The target is a DUF411 domain-containing protein from Gammaproteobacteria, possibly a single domain of it.

Target sequence: MVVYMTPWCGCCKVWADQSEEAGFEVEIREVEALHPVKEELGVPTAMGSCHTAKIADYFVEGHVPFDDIKRLLDERPDARGLTVPGMPIGSPGMEQGDYRQAYNVYLVGHDGETEVYNHYPEIR

Starting minibinder: QKYFEELYNRIKNITLEEVEELVKEMREDGYELQVNIMRNGKVFLYGWSPDPNKEDFAFQLKLR

Predicted starting complex, target first:
């Protein structure tokens, strides 16, 4: 898995380290700008996050839970990839105690359309 | 681009008032932003624009 990030992003590095602990082989690529990477991989502009990963023929955008990446690779849907837009508090790499903001993992189709792939409810 | 490196170095230790000012200024420049102010004093800032000539950015900052 190749993880693109800027030098100034600490939560991106936490997520990458956690992905190694989850069993992924990780190569970090520091870039000055993520927009060209996201454009090349087909990440929709409004669905972006602070880091962009590539695994097999998929993008994995943002703080995607590692079980959802494993499911992606098991199911191999005909799609561009997965995204967790932004930086939901409590997502992998954005932890704050036991709290979790509610958020979705989206599957991005080849036309740029999105559908809910998984849902994580709020935990107070 | 050296603009974001220089910006980061200026704001890497930032007050809450300065976060508010920065967010306002970036939104006026056409950015959408997400800001997470964490209990441990970290501030995560992600910004993007529909303008293809504007780079997205992601910063981890420290409250002072």
């Amino acid at each position: 898995m190749v993880v693109y990030m800027t030098p100034w992003c600490g939560c991106c590095k936490v997520w990458a380290d956690q992905s190694e602990e989850a069993g992924f082989e990780v190569e970090i690529r520091e870039v000055e700008a993520l927009h060209p990477v996201k454009e090349e991989l087909g990440v929709p502009t409004a669905m972006g996050s602070c880091h962009t990963a590539k695994i097999a023929d998929y993008f994995v955008e943002g703080h995607v839970p590692f079980d959802d990446i494993k499911r992606l690779l098991d199911e191999r849907p005909d799609a561009r990839g997965l995204t967790v837009p932004g930086m939901p508090i409590g997502s992998p790499g954005m932890e704050q105690g036991d709290y979790r903001q509610a958020y979705n993992v989206y599957l991005v189709g080849h036309d740029g359309e999105t559908e809910v792939y998984n849902h994580y409810p709020e935990i107070r | 681009q050296k603009y974001f490196e220089e910006l980061y170095n200026r704001i890497k230790n930032i007050t809450l008032e300065e976060v508010e000012e920065l967010v306002k200024e970036m939104r006026e420049d056409g950015y959408e932003l997400q800001v997470n102010i964490m209990r441990n004093g970290k501030v995560f800032l992600y910004g993007w624009s529909p303008d293809p000539n504007k780079e997205d950015f992601a910063f981890q900052l420290k409250l002072r």

All structures and binding effects here are computed predictions, not measurements.

F59→R is predicted to impair binding severely. In the starting design, F59 on the binder's third strand rests against target W8; with arginine, the model cannot place the binder reliably. A flexible, charged side chain is probably a poor substitute for a phenyl ring beside this tryptophan.

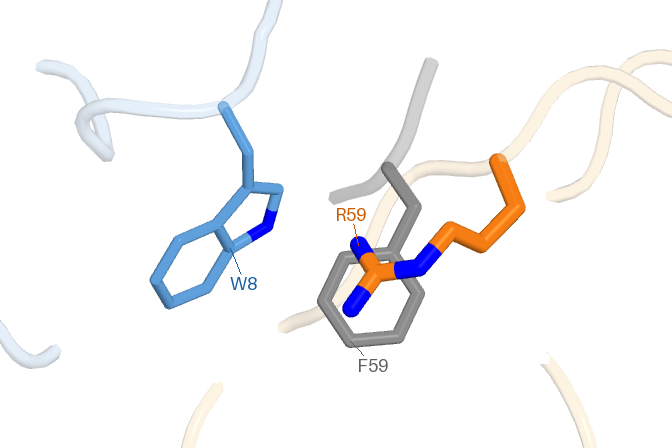
F59→R beside target W8, with the old side chain in gray, the new one in orange and the target in blue. These views use one predicted model apiece and draw its polar contacts as dashes; the description keeps to bonds found in a majority of the models.

M38→F/Y46→F/P52→K gives a poorer predicted binder. F38 keeps the methionine's contacts with target I89, M94 and Q96. On the second strand, F46 reaches target G86 but lacks the hydroxyl for hydrogen bonds to K38 and the S49 backbone. K52 gains a backbone hydrogen bond to target H35, while binder W48 loses target T45 and A46, and binder R39 fits less closely against Q96. The cost cannot be assigned to one mutation.

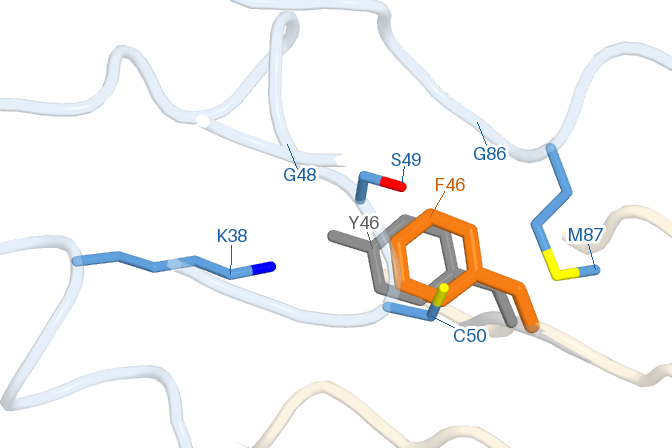
Y46→F with target K38, G48, S49, C50, G86 and M87.

R39→N/Y46→W/E55→D is expected to enhance affinity and becomes the running best. W46 also gives up the tyrosine's hydrogen bonds, but its larger ring spans target G48, S49, C50, G86 and M87. Glycines leave backbone exposed, which may suit a broad, flat indole. In the binder's loops, N39 and D55 keep their predecessors' contacts with target Q96 and A33, and D56 trades a salt bridge with target K38 for a hydrogen bond to the L34 backbone. Tryptophan is a plausible source of the gain, but is not tested alone.

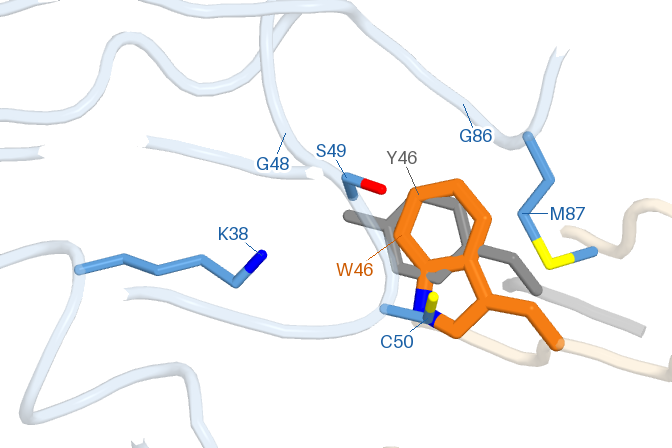
Y46→W with target K38, G48, S49, C50, G86 and M87.

D56→Q is predicted to improve binding and is carried forward. This loop residue still lies against target L34, but its backbone partner for hydrogen bonding shifts from target L34 to C50. The aspartate had already lost its salt bridge, so a longer, neutral amide may serve better where the charge has no partner.

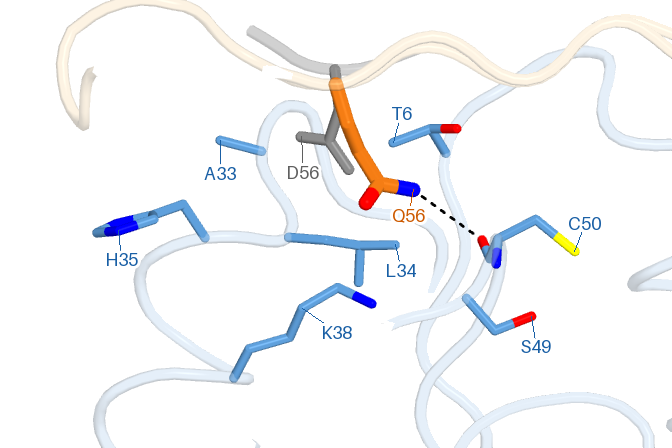
D56→Q with target L34, K38, S49 and C50.

The Y8→F/F44→L/L45→A mutant is much less likely to bind, by the model. F8 on the binder's helix still meets target W8. On the second strand, L44 keeps target C11 and M94 but misses M87, and A45 loses the leucine's faint contact with that same methionine. Binder M38 also comes away from target I89 and M94. Three smaller side chains together may loosen the fit against this hydrophobic patch.

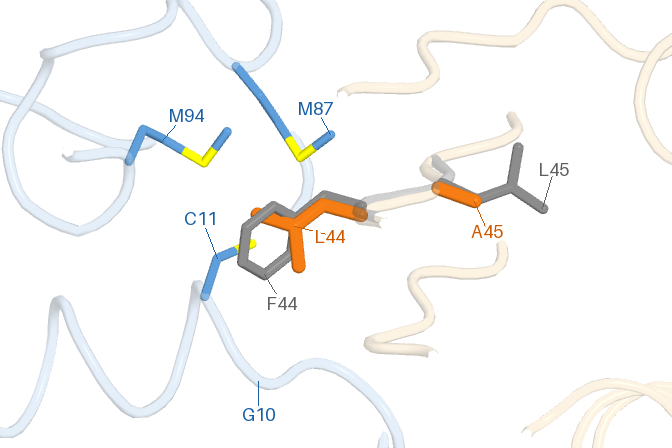
F44→L/L45→A with target G10, C11, M87 and M94.

F4→L/Y8→R/D55→E is expected to reduce affinity sharply. R8 stays against target W8, but L4 loses the phenylalanine's marginal contact with it, binder E5 moves off it, and the backbone hydrogen bond from binder Q60 to W8 disappears. E55 leaves target A33 and only grazes E32. Glutamate was present here at the start, so the disturbance around W8 seems the likelier cause.

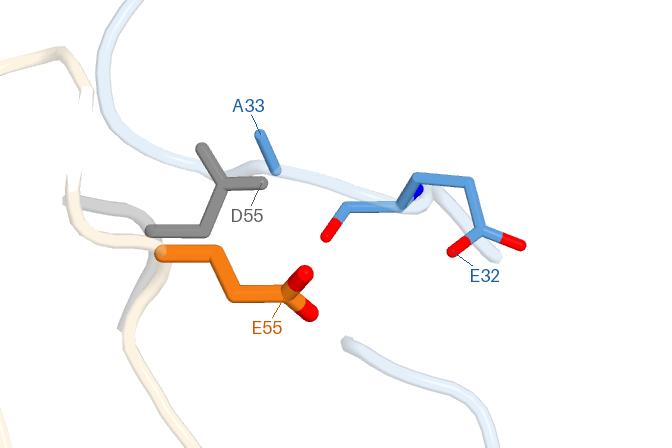
D55→E with target E32 and A33.

E5→Y/Q56→R is predicted to be very harmful. In the running best, E5 flanks target W8, and Q56 contacts target L34 and the C50 backbone. The mutant yields no dependable complex to inspect. Tyrosine might crowd W8, or arginine might be repelled by nearby target K38.

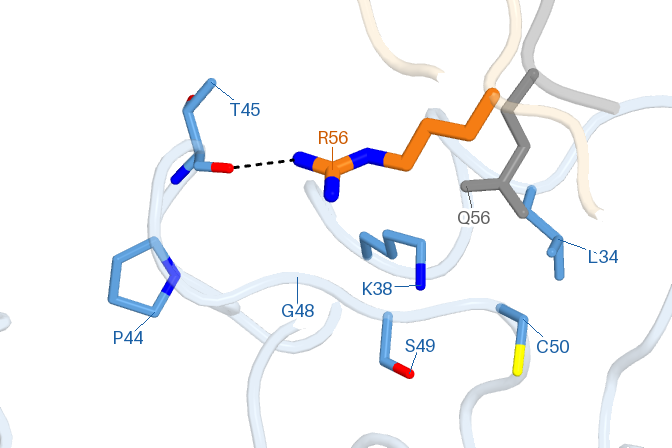
Q56→R with target L34, K38, S49 and C50.

Y8→F/F44→D/F59→V makes a far poorer predicted binder. F8 and V59 both still touch target W8. D44 retains target C11, M87 and M94 and adds a hydrogen bond to the C11 backbone. Further hydrogen bonds appear elsewhere, although binder M38 loses target I89. The contacts alone do not explain the drop; burying a carboxylate among sulfur-containing side chains, or removing the ring at 59, could outweigh the new bonds.

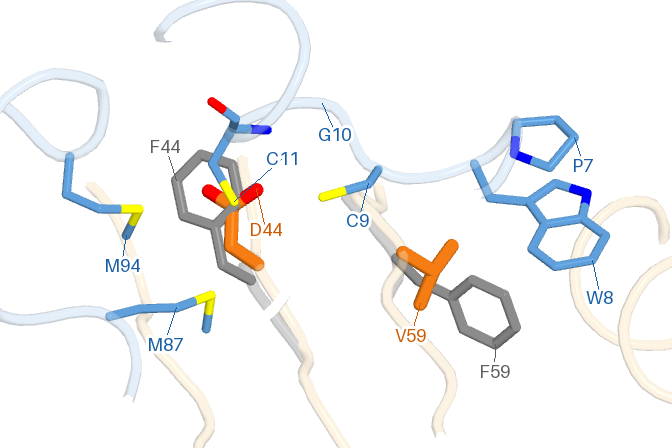
F44→D/F59→V with target W8, C11, M87 and M94.

With A58→Y, the design is far less likely to bind, by the model. A58 on the third strand sits against target C9 and makes a backbone-to-backbone hydrogen bond with it. No trustworthy binding arrangement emerges with tyrosine. Such a close approach probably leaves room for a methyl group but not a ring.

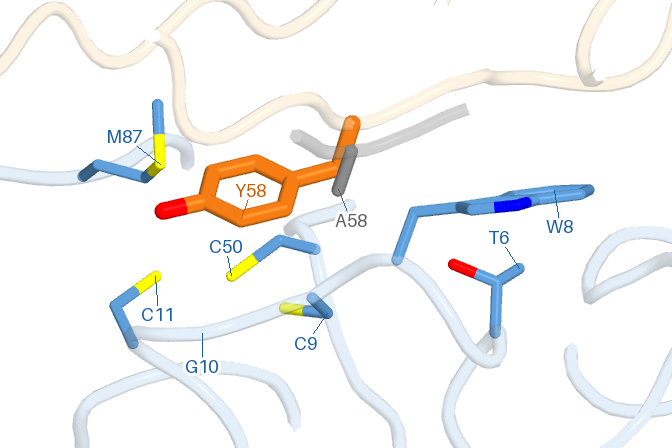
A58→Y with target W8, C9, G10, C11 and C50.

Y8→H/M38→V/W46→L is predicted to impair binding heavily. The original residues cover separate parts of the target: Y8 meets W8, M38 meets I89, M94 and Q96, and W46 covers the surface around G48 and G86. All three become smaller, and the binder's placement becomes uncertain. Lost surface coverage is a reasonable explanation, though the share of each site is unknown.

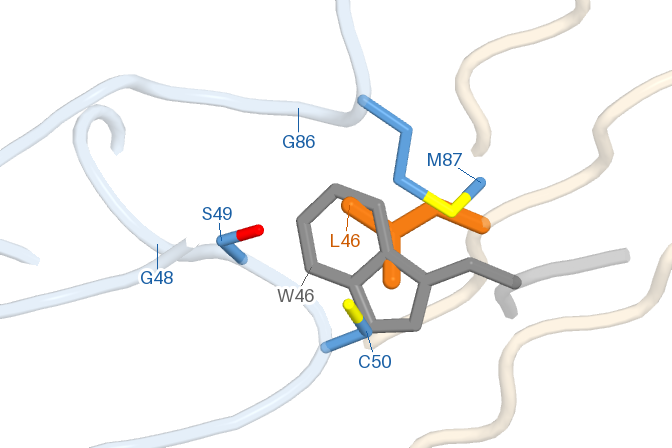
W46→L with target G48, S49, C50, G86 and M87.

A large loss of affinity is expected for E5→N/N39→S. N5 stays beside target W8 and adds a hydrogen bond to it, and binder F4 moves closer. S39 keeps the backbone hydrogen bond to target Q96 and forms another, but no longer fits snugly against that residue. Binder M38 loses target I89. These modest shifts do not readily account for so large an effect, and the added hydrogen bonds do not rescue the mutant.

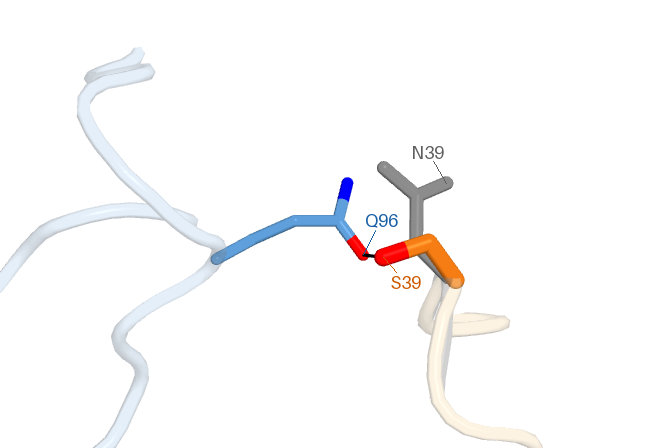
N39→S with target Q96.

F44→Q/D55→P gives a better predicted binder, which takes over as the running best. Q44 keeps target C11 and M94 but lets go of M87, and P55 leaves target A33 to brush E32. Binder I37 gains a backbone hydrogen bond to target Q96, binder Q56 switches from the C50 backbone to that of S49, and binder M38 loses I89. The contacts offer no clear reason for the gain. Proline may stiffen the loop, and glutamine may supply reach without a charge, but neither is isolated.

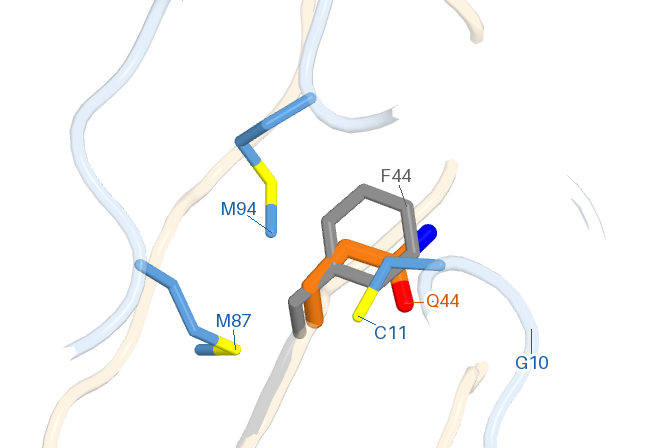
F44→Q with target G10, C11, M87 and M94.

Q44→F/Q60→I is predicted to be strongly harmful. Q44 lies against target C11 and M94, while Q60 lies against G10 and pairs its backbone with W8. After the change, the model finds no convincing complex. Earlier running bests carried F44, so suspicion falls on I60, whose branched side chain may fit badly at this close backbone contact.

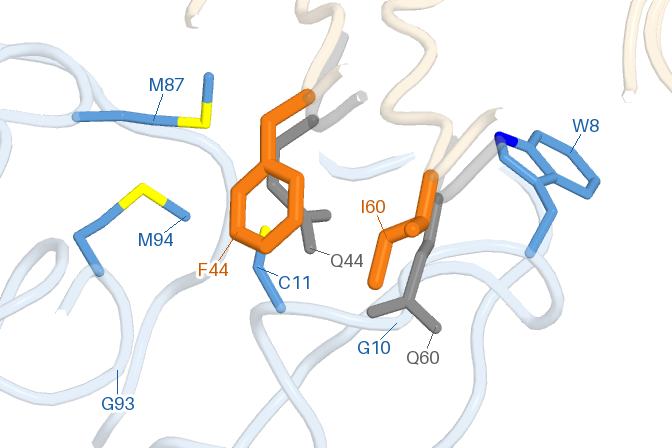
Q44→F/Q60→I with target W8, G10, C11, M87 and M94.

L45→M is predicted to be harmless, with no clear benefit, so leucine stays. Either side chain at this second-strand position only skims target M87, consistent with a peripheral site that accepts a similar hydrophobic residue.

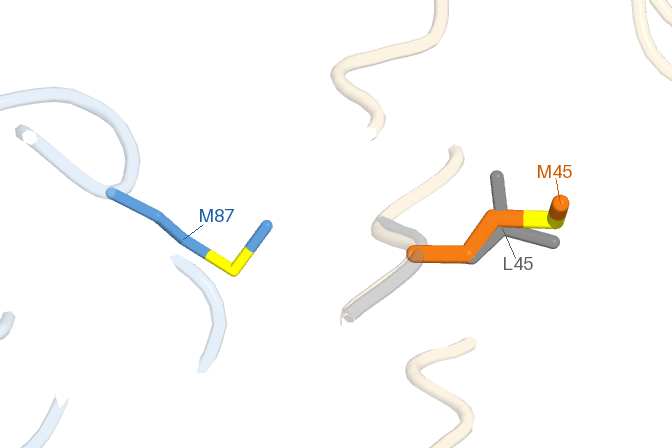
L45→M with target M87.

For E5→Y/Q44→R/F59→L, the model makes binding much less likely. E5 and F59 both border target W8, and Q44 sits by target C11 and M94; the mutant cannot be positioned with any certainty. It alters two neighbors of the tryptophan and brings a positive charge to a largely nonpolar patch, either of which could be costly.

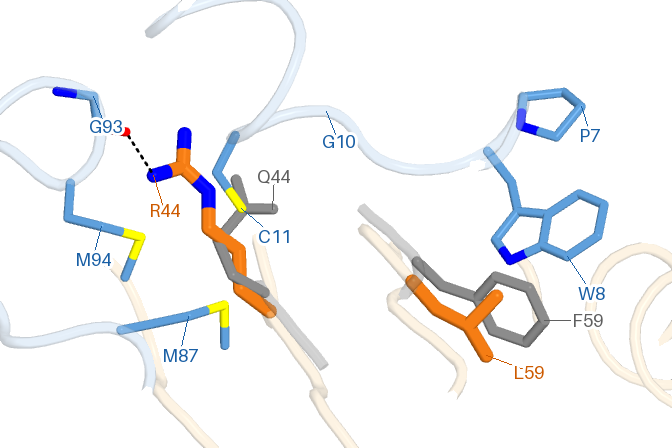
Q44→R/F59→L with target W8, C11, M87 and M94.

Y8→L/Q44→V is expected to reduce affinity greatly. Again the predicted complex is too uncertain to read. Leucine removes an aromatic neighbor of target W8, and valine may be too short to reach target C11 and M94 as glutamine does.

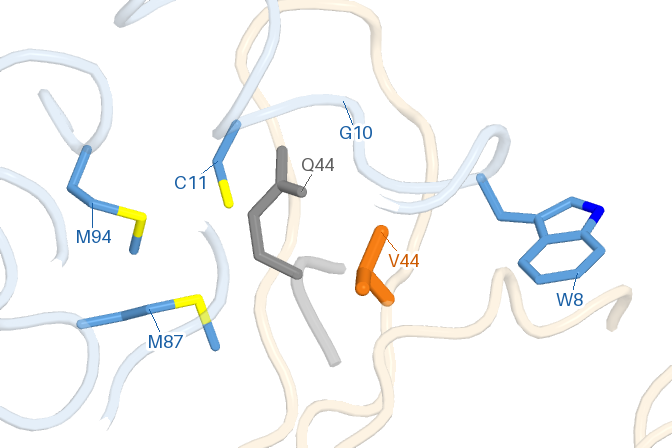
Q44→V with target W8, G10, C11, M87 and M94.

N36→D/I37→L, on the first strand, is a much poorer predicted binder. N36 hydrogen-bonds to the target M87 backbone and lies against I89 and M94; D36 keeps only M94. L37 preserves the backbone hydrogen bond to target Q96, while binder N39 loosens against Q96 and binder Q44 shifts from M94 to M87. Aspartate lacks the amide's hydrogen-bond donor and adds a charge, making it the likelier source of the loss.

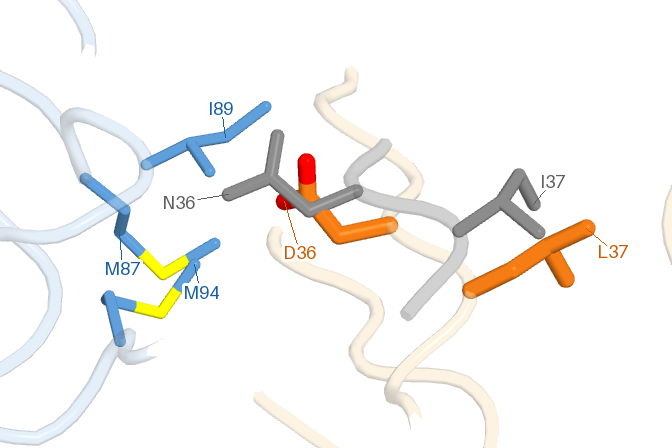
N36→D/I37→L with target M87, I89 and M94.

N36→Y is predicted to impair binding substantially. Y36 still hydrogen-bonds to the target M87 backbone, keeps I89 and M94, and now leans on M87 as well. Binder Q44 also gains contact with M87, but binder Q34 loses its close fit there. The contacts leave the size of the loss unexplained, though the ring may crowd a site suited to a compact amide.

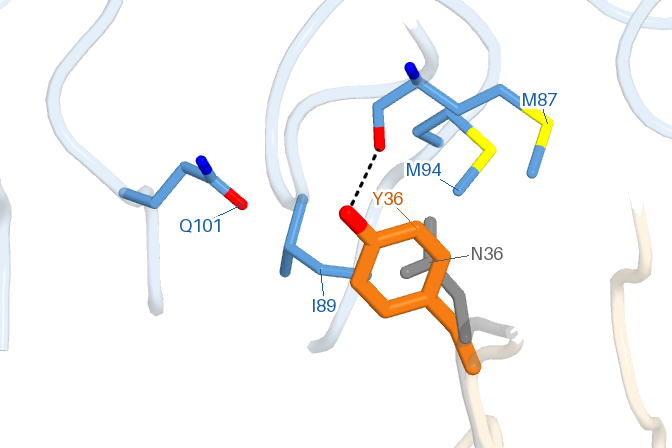
N36→Y with target M87, I89, M94 and Q101.

The overall best carries R39→N/F44→Q/Y46→W/E55→P/D56→Q. It is a far better predicted binder than the starting design, and its interface is modelled with confidence.

Final minibinder: QKYFEELYNRIKNITLEEVEELVKEMREDGYELQVNIMNNGKVQLWGWSPDPNKPQFAFQLKLR

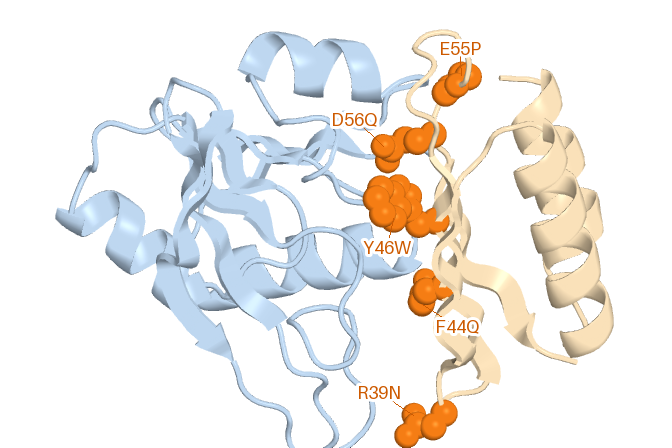
The final complex, with the target in pale blue, the binder in pale orange and side chains that differ from the start as orange spheres.

The predictions favor a binder that fits closely against the target's loops and hydrogen-bonds to their exposed backbone. Around target W8, they favor keeping E5 and the aromatic Y8 and F59, with a small A58 against target C9 and Q60 pairing with the W8 backbone. A broad W46 covers the target's G48–C50 and G86–M87 segments. Neutral amides suit several other sites: Q34 and N36 at the target M87 backbone, Q44 by C11 and M94, and Q56 by L34 and S49. Binder I37, M38 and N39 hold the region around target M94 and Q96, P55 is accepted in the loop, and position 45 takes leucine or methionine.

The clearest things to avoid, each predicted to be harmful on its own, are arginine at 59 and a bulky tyrosine at 36 or 58. Evidence from combined mutations also argues, less firmly, against charges at 36 or 44, shrinking W46, and disturbing the residues around target W8. Extra hydrogen bonds alone do not ensure a better predicted binder.